Biochemist: How does a small helical binder grip a surface where aromatic and aliphatic side chains lie among charges and exposed backbone? That is the problem at this site on a DUF1579 domain-containing protein from Planctomycetota.

The target sequence is: MNAVADLTDLVGEWAGPNRLWLTPDSPVRESQTTASVSMAAEGRFCVVRYTWAEAGKPQEGLLVVGRPAPRDDVDAVWVDSWHMGDKFLLCRSEPPDGAIVSLRGSYAAPPGPDWGWRIVLKREVADAFRMLMYNVTPDGEEALAVEASYTRRT

The starting minibinder, of 70 residues, is: MSRKFSKKEKKIMKEIAVEIFDELKEEMEPGELQAKAIKVVMEINNAPEAEEDSEDRESLREYVKELFRQ

Computed backbone of the complex, before any changes:
Amino acid sequence: MNAVADLTDLVGEWAGPNRLWLTPDSPVRESQTTASVSMAAEGRFCVVRYTWAEAGKPQEGLLVVGRPAPRDDVDAVWVDSWHMGDKFLLCRSEPPDGAIVSLRGSYAAPPGPDWGWRIVLKREVADAFRMLMYNVTPDGEEALAVEASYTRRT
Amino acid sequence: MSRKFSKKEKKIMKEIAVEIFDELKEEMEPGELQAKAIKVVMEINNAPEAEEDSEDRESLREYVKELFRQ
């Protein structure tokens, strides 16, 4: 059973709270999020299109997840109006370790080495899942930066 | 050598770091800014601890601004 087939169960409309931590010690910033999950290219990709807000300002993002392939450097692409600006985060799949998918990208953070960004989709129950995102220091320390908790609409 | 700060001063400096983040987010890419802010908070947390306050808020703000410039 592959990860994209598991994502088919998430197709639909979702809503819930979004939590953002600017740094691990900072107060959480909460907003409402909606997500629309669909399949594309004859079911070969899963597309998660979502909204949220940063300090009251509307934001949106898009995550496209494909099948893991040994030859490909890219298994998913993430964009977000606030987190990424005009840039793409190109991700590879990692062992999901109980999640539906676990994705890893990197971004430049000068001065110094690149940092990591991990995106996890985790099923809670049939009508609930979370999208989790972690900042990863060059030394491999992870800190939760985003938690979107979705309940199925309708 | 590194300056010393009380627990209270460190808490204030971390609050200031969030304020500076919000000021800079119109000027920097969000991911780069977030990483910078985390580095700043780590430096504040690692500073030697003093038992008593010795700095006012404006002095602490100038120190945190300098950390963002590094």

Structural biologist: Burying nonpolar surface is generally favorable, provided the shapes match and polar groups keep their partners. All the structures and binding effects here are computed, and would need confirming by experiment.

Biochemist: Substitutions are always in the binder, and the starting design is the current lead. What does I38M do in helix 2?

Structural biologist: Predicted binding is about unchanged, so I38 stays. Isoleucine rests against the target's T23, P24, W115 and N135, and methionine keeps all but T23. Either hydrophobic shape seems acceptable.

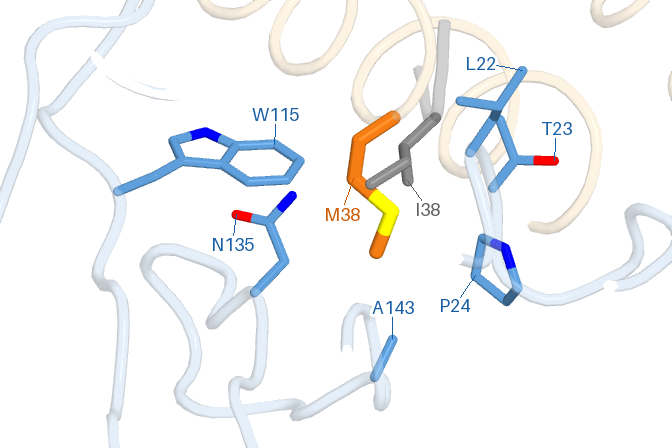
I38M near target L22, T23, P24, W115 and N135, with the old side chain gray, the new one orange and target residues blue. Each close-up shows one of several predicted models, with close polar atoms joined by dashes; the text goes by what most predictions agree on, which may be fewer bonds.

Biochemist: And K14I, in helix 1?

Structural biologist: It is predicted to bind worse. K14 forms a salt bridge with target D25, which isoleucine cannot do. The variant has no reliable placement on the target, so blaming the lost charge pair is an inference.

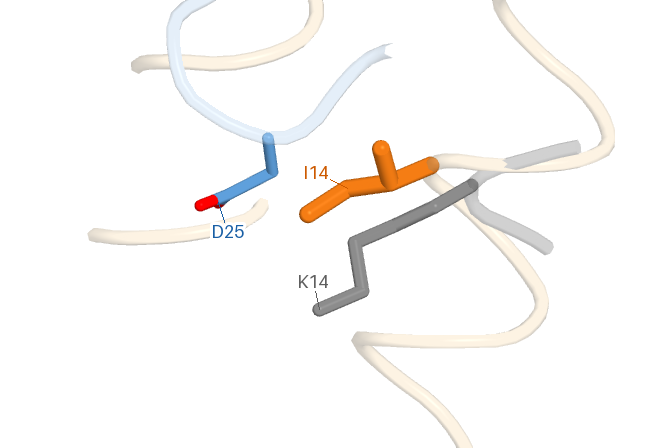
K14I beside target D25.

Biochemist: What about E32G, in helix 2?

Structural biologist: It scores level with the current lead and is not kept. Glutamate lies against target P110, whereas glycine makes no steady contact. Elsewhere, binder K25 and Q34 gain packing on target E54 and L22, while I38 loses target P24. The glutamate looks dispensable.

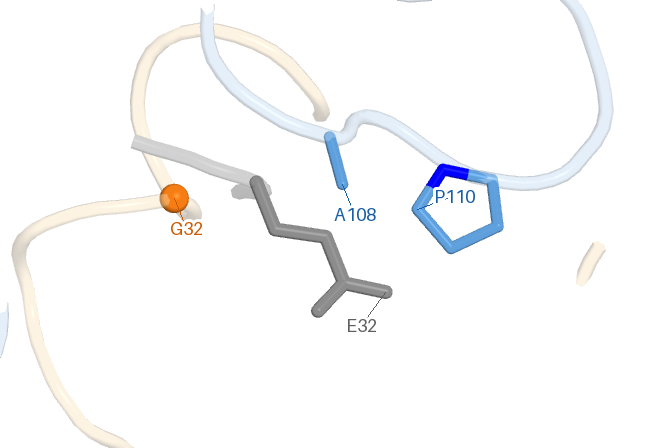
E32G with target A108 and P110.

Biochemist: How does A37Q fare, in the same helix?

Structural biologist: The modelled interaction gets weaker. Alanine only grazes target T23, and the glutamine variant cannot be positioned with confidence. There may be little room for a longer side chain.

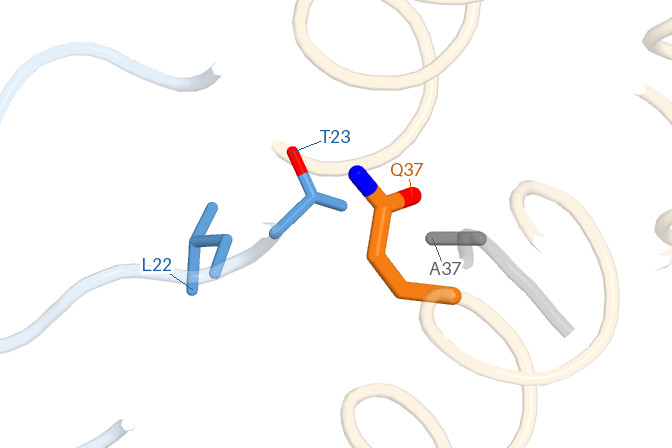
A37Q near target L22 and T23.

Biochemist: Back in helix 1, what happens with F21V?

Structural biologist: It scores below the current lead. F21 nestles against target L22 and W82, and valine is probably too short to cover them, though its binding geometry is uncertain.

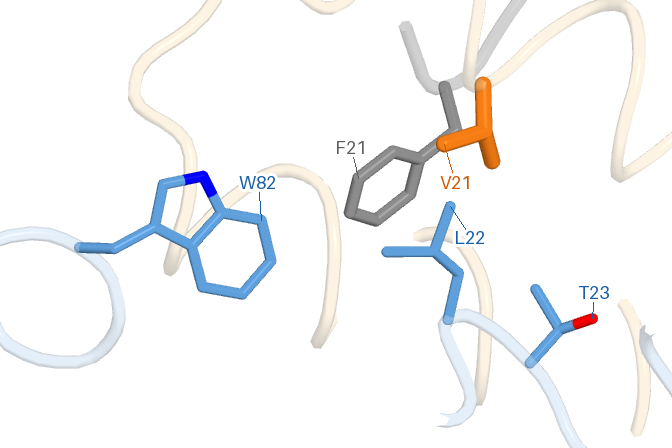
F21V with target L22, T23 and W82.

Biochemist: And F21L?

Structural biologist: This is also predicted to bind worse, again without a dependable arrangement. Leucine is longer than valine, but neither has a ring, which suggests that target L22 and W82 favor a broad aromatic partner.

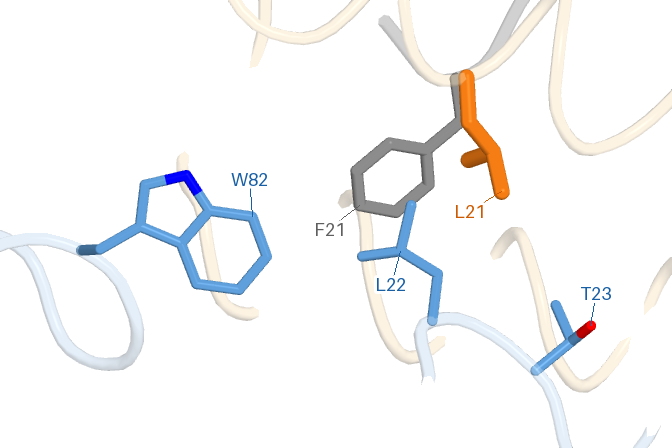
F21L with target L22, T23 and W82.

Biochemist: What comes of F21L+D22P+K39L?

Structural biologist: The modelled interaction gets weaker, and the complex is poorly defined. Besides the ring, this removes D22, which pairs with target R29, and K39, which lies on target W115 and hydrogen-bonds to the backbone of A109 and P111. Proline can also disrupt a helix. Since F21L is unfavorable alone, the other two cannot be judged.

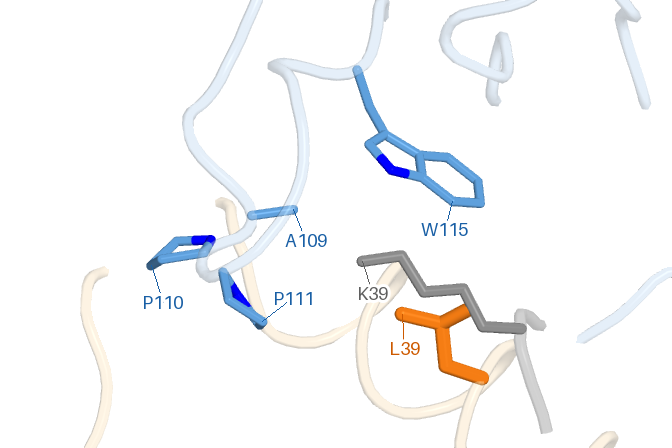
The K39L substitution with target A109, P110, P111 and W115.

Biochemist: And E29M+Q34L+A35F, spanning the loop and helix 2?

Structural biologist: That scores below the current lead, with no trustworthy placement. In the lead, E29 brushes target M84 and K87, and A35 sits against target W115. Q34 hydrogen-bonds to target N135 and the backbone of W21 and L22, which leucine cannot do. This round does not separate the three effects.

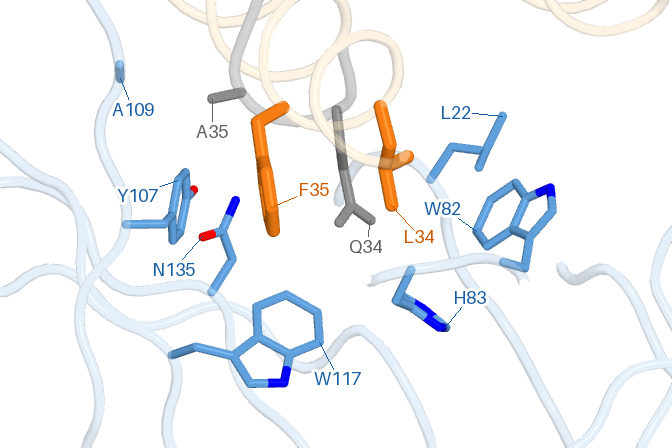
Q34L and A35F among target L22, W82, H83, Y107 and N135.

Biochemist: What does E29F do in the loop?

Structural biologist: Predicted binding hardly moves, so E29 stays. The ring settles against target M84, K87 and Y107, where glutamate makes only slight contact. Added contact does not always bring a gain.

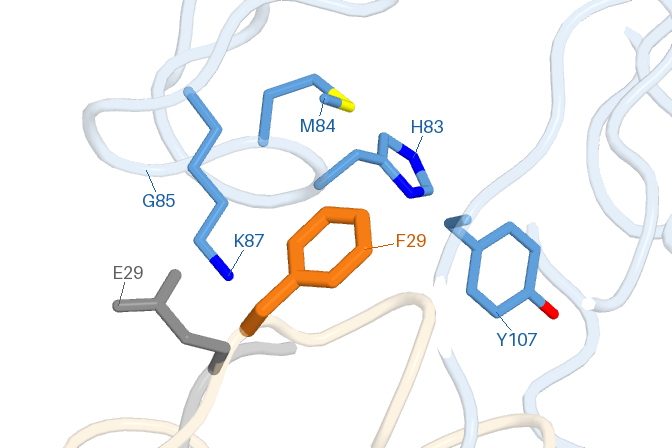
E29F near target M84, K87 and Y107.

Biochemist: How about Q34E?

Structural biologist: It is predicted to bind worse, and its position on the target is unresolved. Glutamate has nearly glutamine's shape, but adds a charge and cannot donate hydrogen bonds. Burying that charge beside target W21, L22 and N135 is plausibly costly.

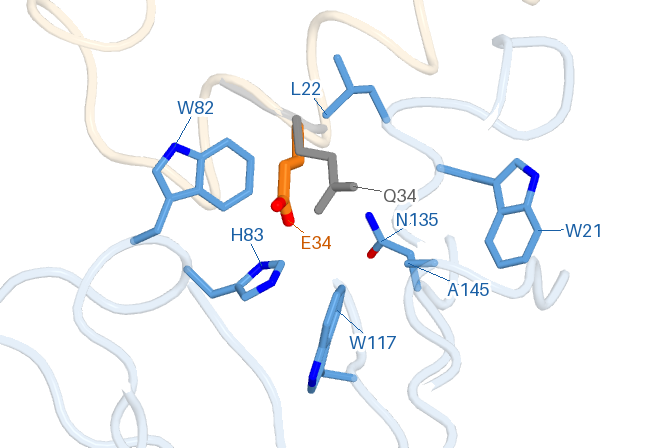
Q34E with target W21, L22, W82 and N135.

Biochemist: What follows from G31H, early in helix 2?

Structural biologist: The modelled interaction gets much stronger, and this becomes the current lead. Glycine scarcely reaches target H83 and Y107. Histidine packs against both, plus W78 and W117, and hydrogen-bonds to the H83 backbone. Binder Q34 gains packing on target L22, while K39 loses its backbone hydrogen bonds. Filling an aromatic recess with a polar ring likely explains the gain.

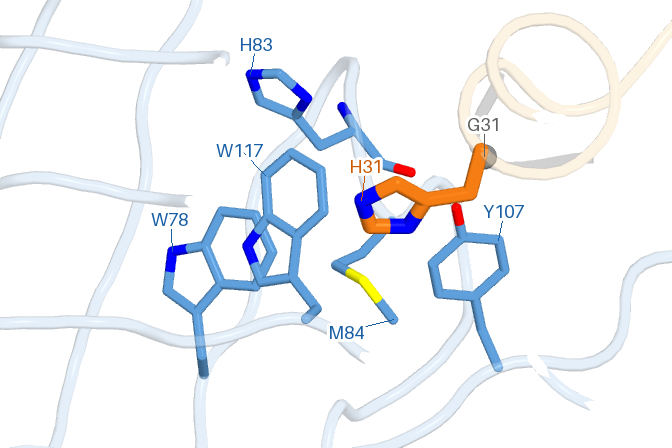
G31H among target W78, H83, Y107 and W117.

Biochemist: On that lead, what does A35F do?

Structural biologist: It scores below the current lead. Position 35 trades target W115 for Y107, and binder H31 loses target W78 and H83, including the hydrogen bond. K39 regains its backbone bonds and Q34 reaches target W82, but that apparently does not compensate. The bulk seems to disturb the helix's seating.

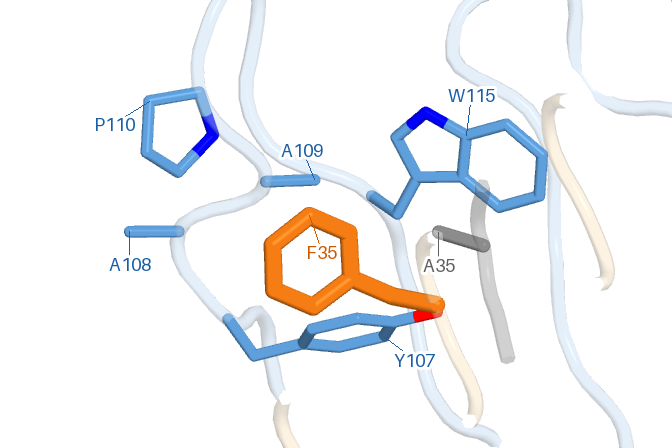
A35F near target Y107, A109 and W115.

Biochemist: And P30V, at the start of helix 2?

Structural biologist: It is predicted to bind better and is carried forward with H31. Valine keeps proline's contact with target W82 and adds H83. Binder V41 also gains target D25, although H31 loses its backbone hydrogen bond. The compact, branched side chain may simply fit better.

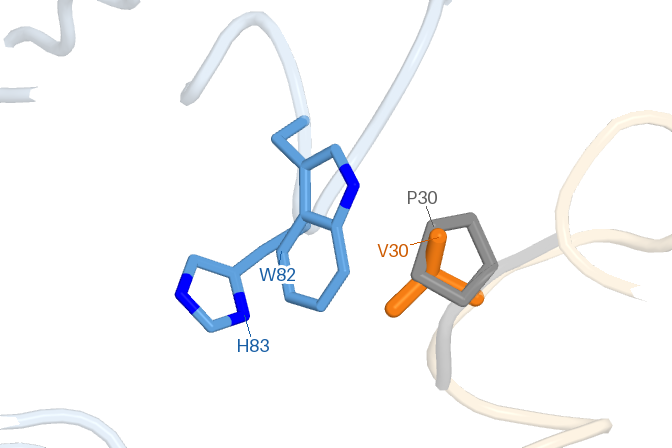
P30V beside target W82 and H83.

Biochemist: What happens with E29D+H31G+Q34M?

Structural biologist: The modelled interaction gets stronger, making this the current lead, with V30 retained. By this stage E29 has a salt bridge to target K87, which aspartate preserves with less packing. Glycine gives up histidine's aromatic contacts, and V30 loses target H83. Methionine keeps the packing on target L22 but drops glutamine's hydrogen bonds, so those are not indispensable. The contacts are mostly losses and do not explain the gain, nor can any single substitution take the credit.

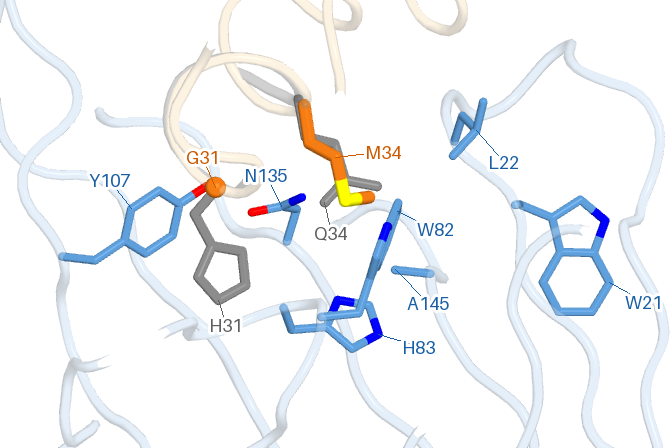
Q34M and H31G with target L22, W82, H83, Y107 and N135.

Biochemist: What about E32I?

Structural biologist: It scores about even with the current lead, so E32 remains. Both side chains only skim target A108, A109 and P110. As with glycine, this position seems to matter little.

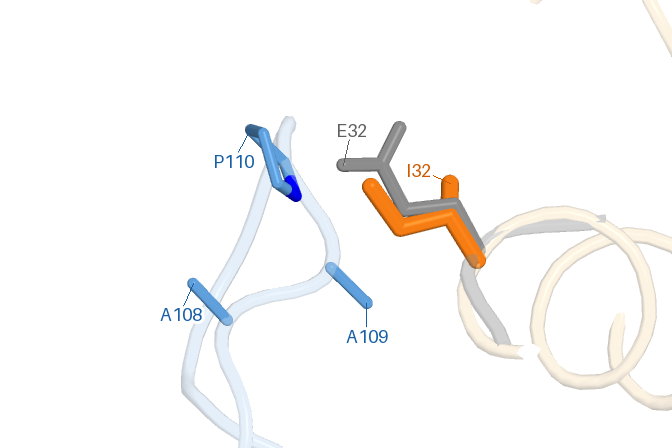
E32I alongside target A108, A109 and P110.

Biochemist: And A35W?

Structural biologist: It is predicted to bind far worse. Alanine already touches target Y107 and W115, and tryptophan keeps both while adding A109. Taken with phenylalanine, this suggests a close approach that suits a methyl group and resists a ring.

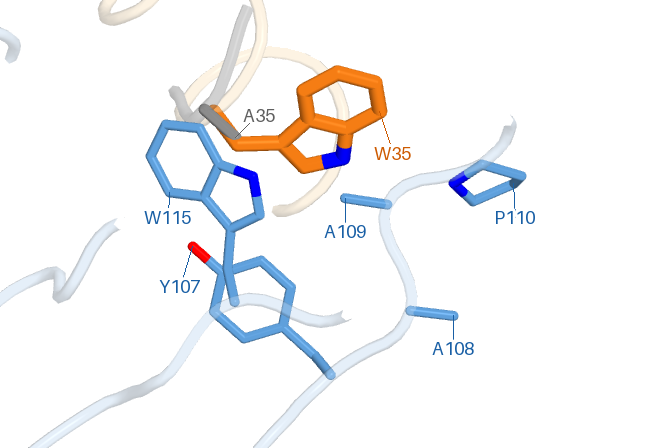
A35W with target Y107, A109 and W115.

Biochemist: How does M34F turn out?

Structural biologist: The modelled interaction gets weaker. Phenylalanine reaches target L20, W82 and H83 as well as L22, but binder I38 loses target T23. A rigid ring may shift the helix where flexible methionine can adapt.

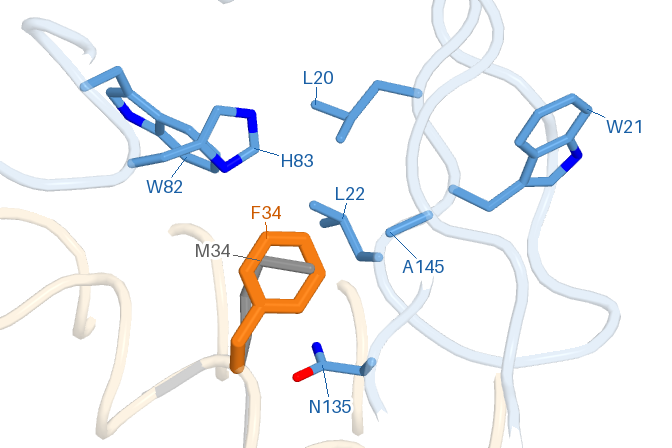
M34F among target L20, L22, W82 and H83.

Biochemist: What does V30F do?

Structural biologist: It scores far below the current lead. The ring adds target H83 and M84 to W82, but helix 1 loses salt bridges, from K14 to target D25 and from K25 to target E54. K25 instead meets target W82 and its backbone, leaving the like-charged R29. Bulk here seems to disrupt charge pairs some distance away.

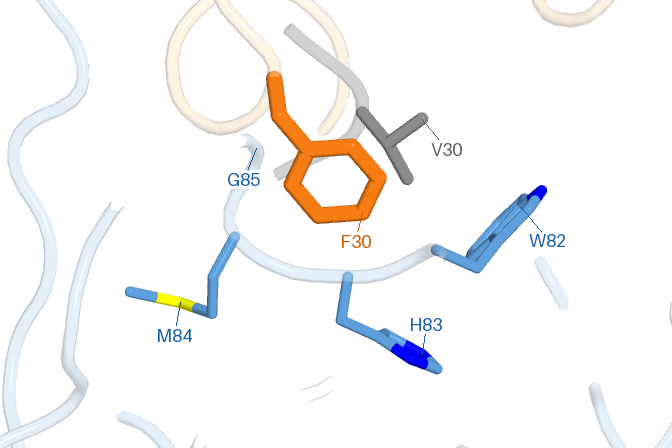
V30F near target W82, H83 and M84.

Biochemist: And V30A?

Structural biologist: It is predicted to bind far worse. Alanine still touches target W82, and binder K39 gains a hydrogen bond to the target's P111 backbone, so the contacts do not account for the drop. Perhaps a methyl group fills too little space.

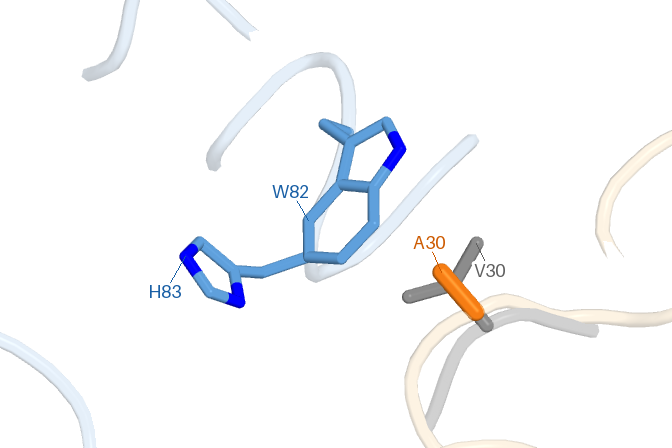
V30A beside target W82 and H83.

Biochemist: Which design comes out best overall?

Structural biologist: The one carrying E29D+P30V+Q34M, with position 31 back to glycine. It is predicted to bind far better than the start, and its interface is modelled with confidence.

Its sequence is: MSRKFSKKEKKIMKEIAVEIFDELKEEMDVGELMAKAIKVVMEINNAPEAEEDSEDRESLREYVKELFRQ

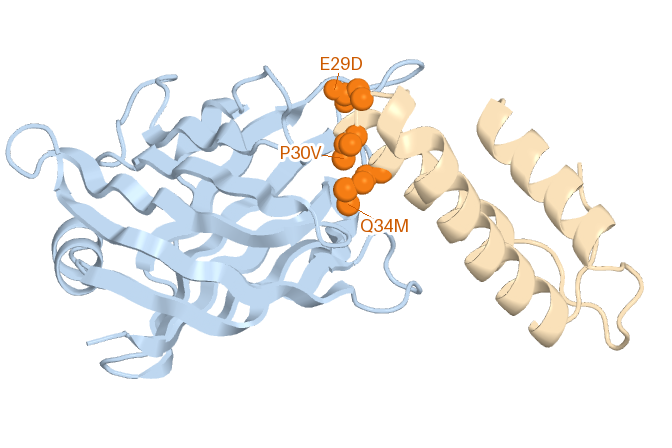
The whole final complex, with the target pale blue, the binder pale orange and side chains that differ from the start as orange spheres.

Biochemist: So what does this target want from a binder?

Structural biologist: The predictions favor a closely fitted hydrophobic core: aromatic F21 against target L22 and W82, medium-sized V30 on W82, and small A35 against Y107 and W115. Flexible M34 suits target L22, though it arrives only in combination. Position 38 takes isoleucine or methionine beside target W115 and N135, with binder K39 and V41 resting on target W115 and T23. Histidine at 31 is favored when introduced alone, yet the best design does without it.

Around that core, the favored design pairs binder K14, D22, K25 and D29 with target D25, R29, E54 and K87, respectively, and N45 hydrogen-bonds to target D25. Position 32 is tolerant. The predictions argue against rings at 30, 34 and 35, alanine at 30, glutamate at 34, glutamine at 37, and replacing K14 or F21 with an aliphatic residue.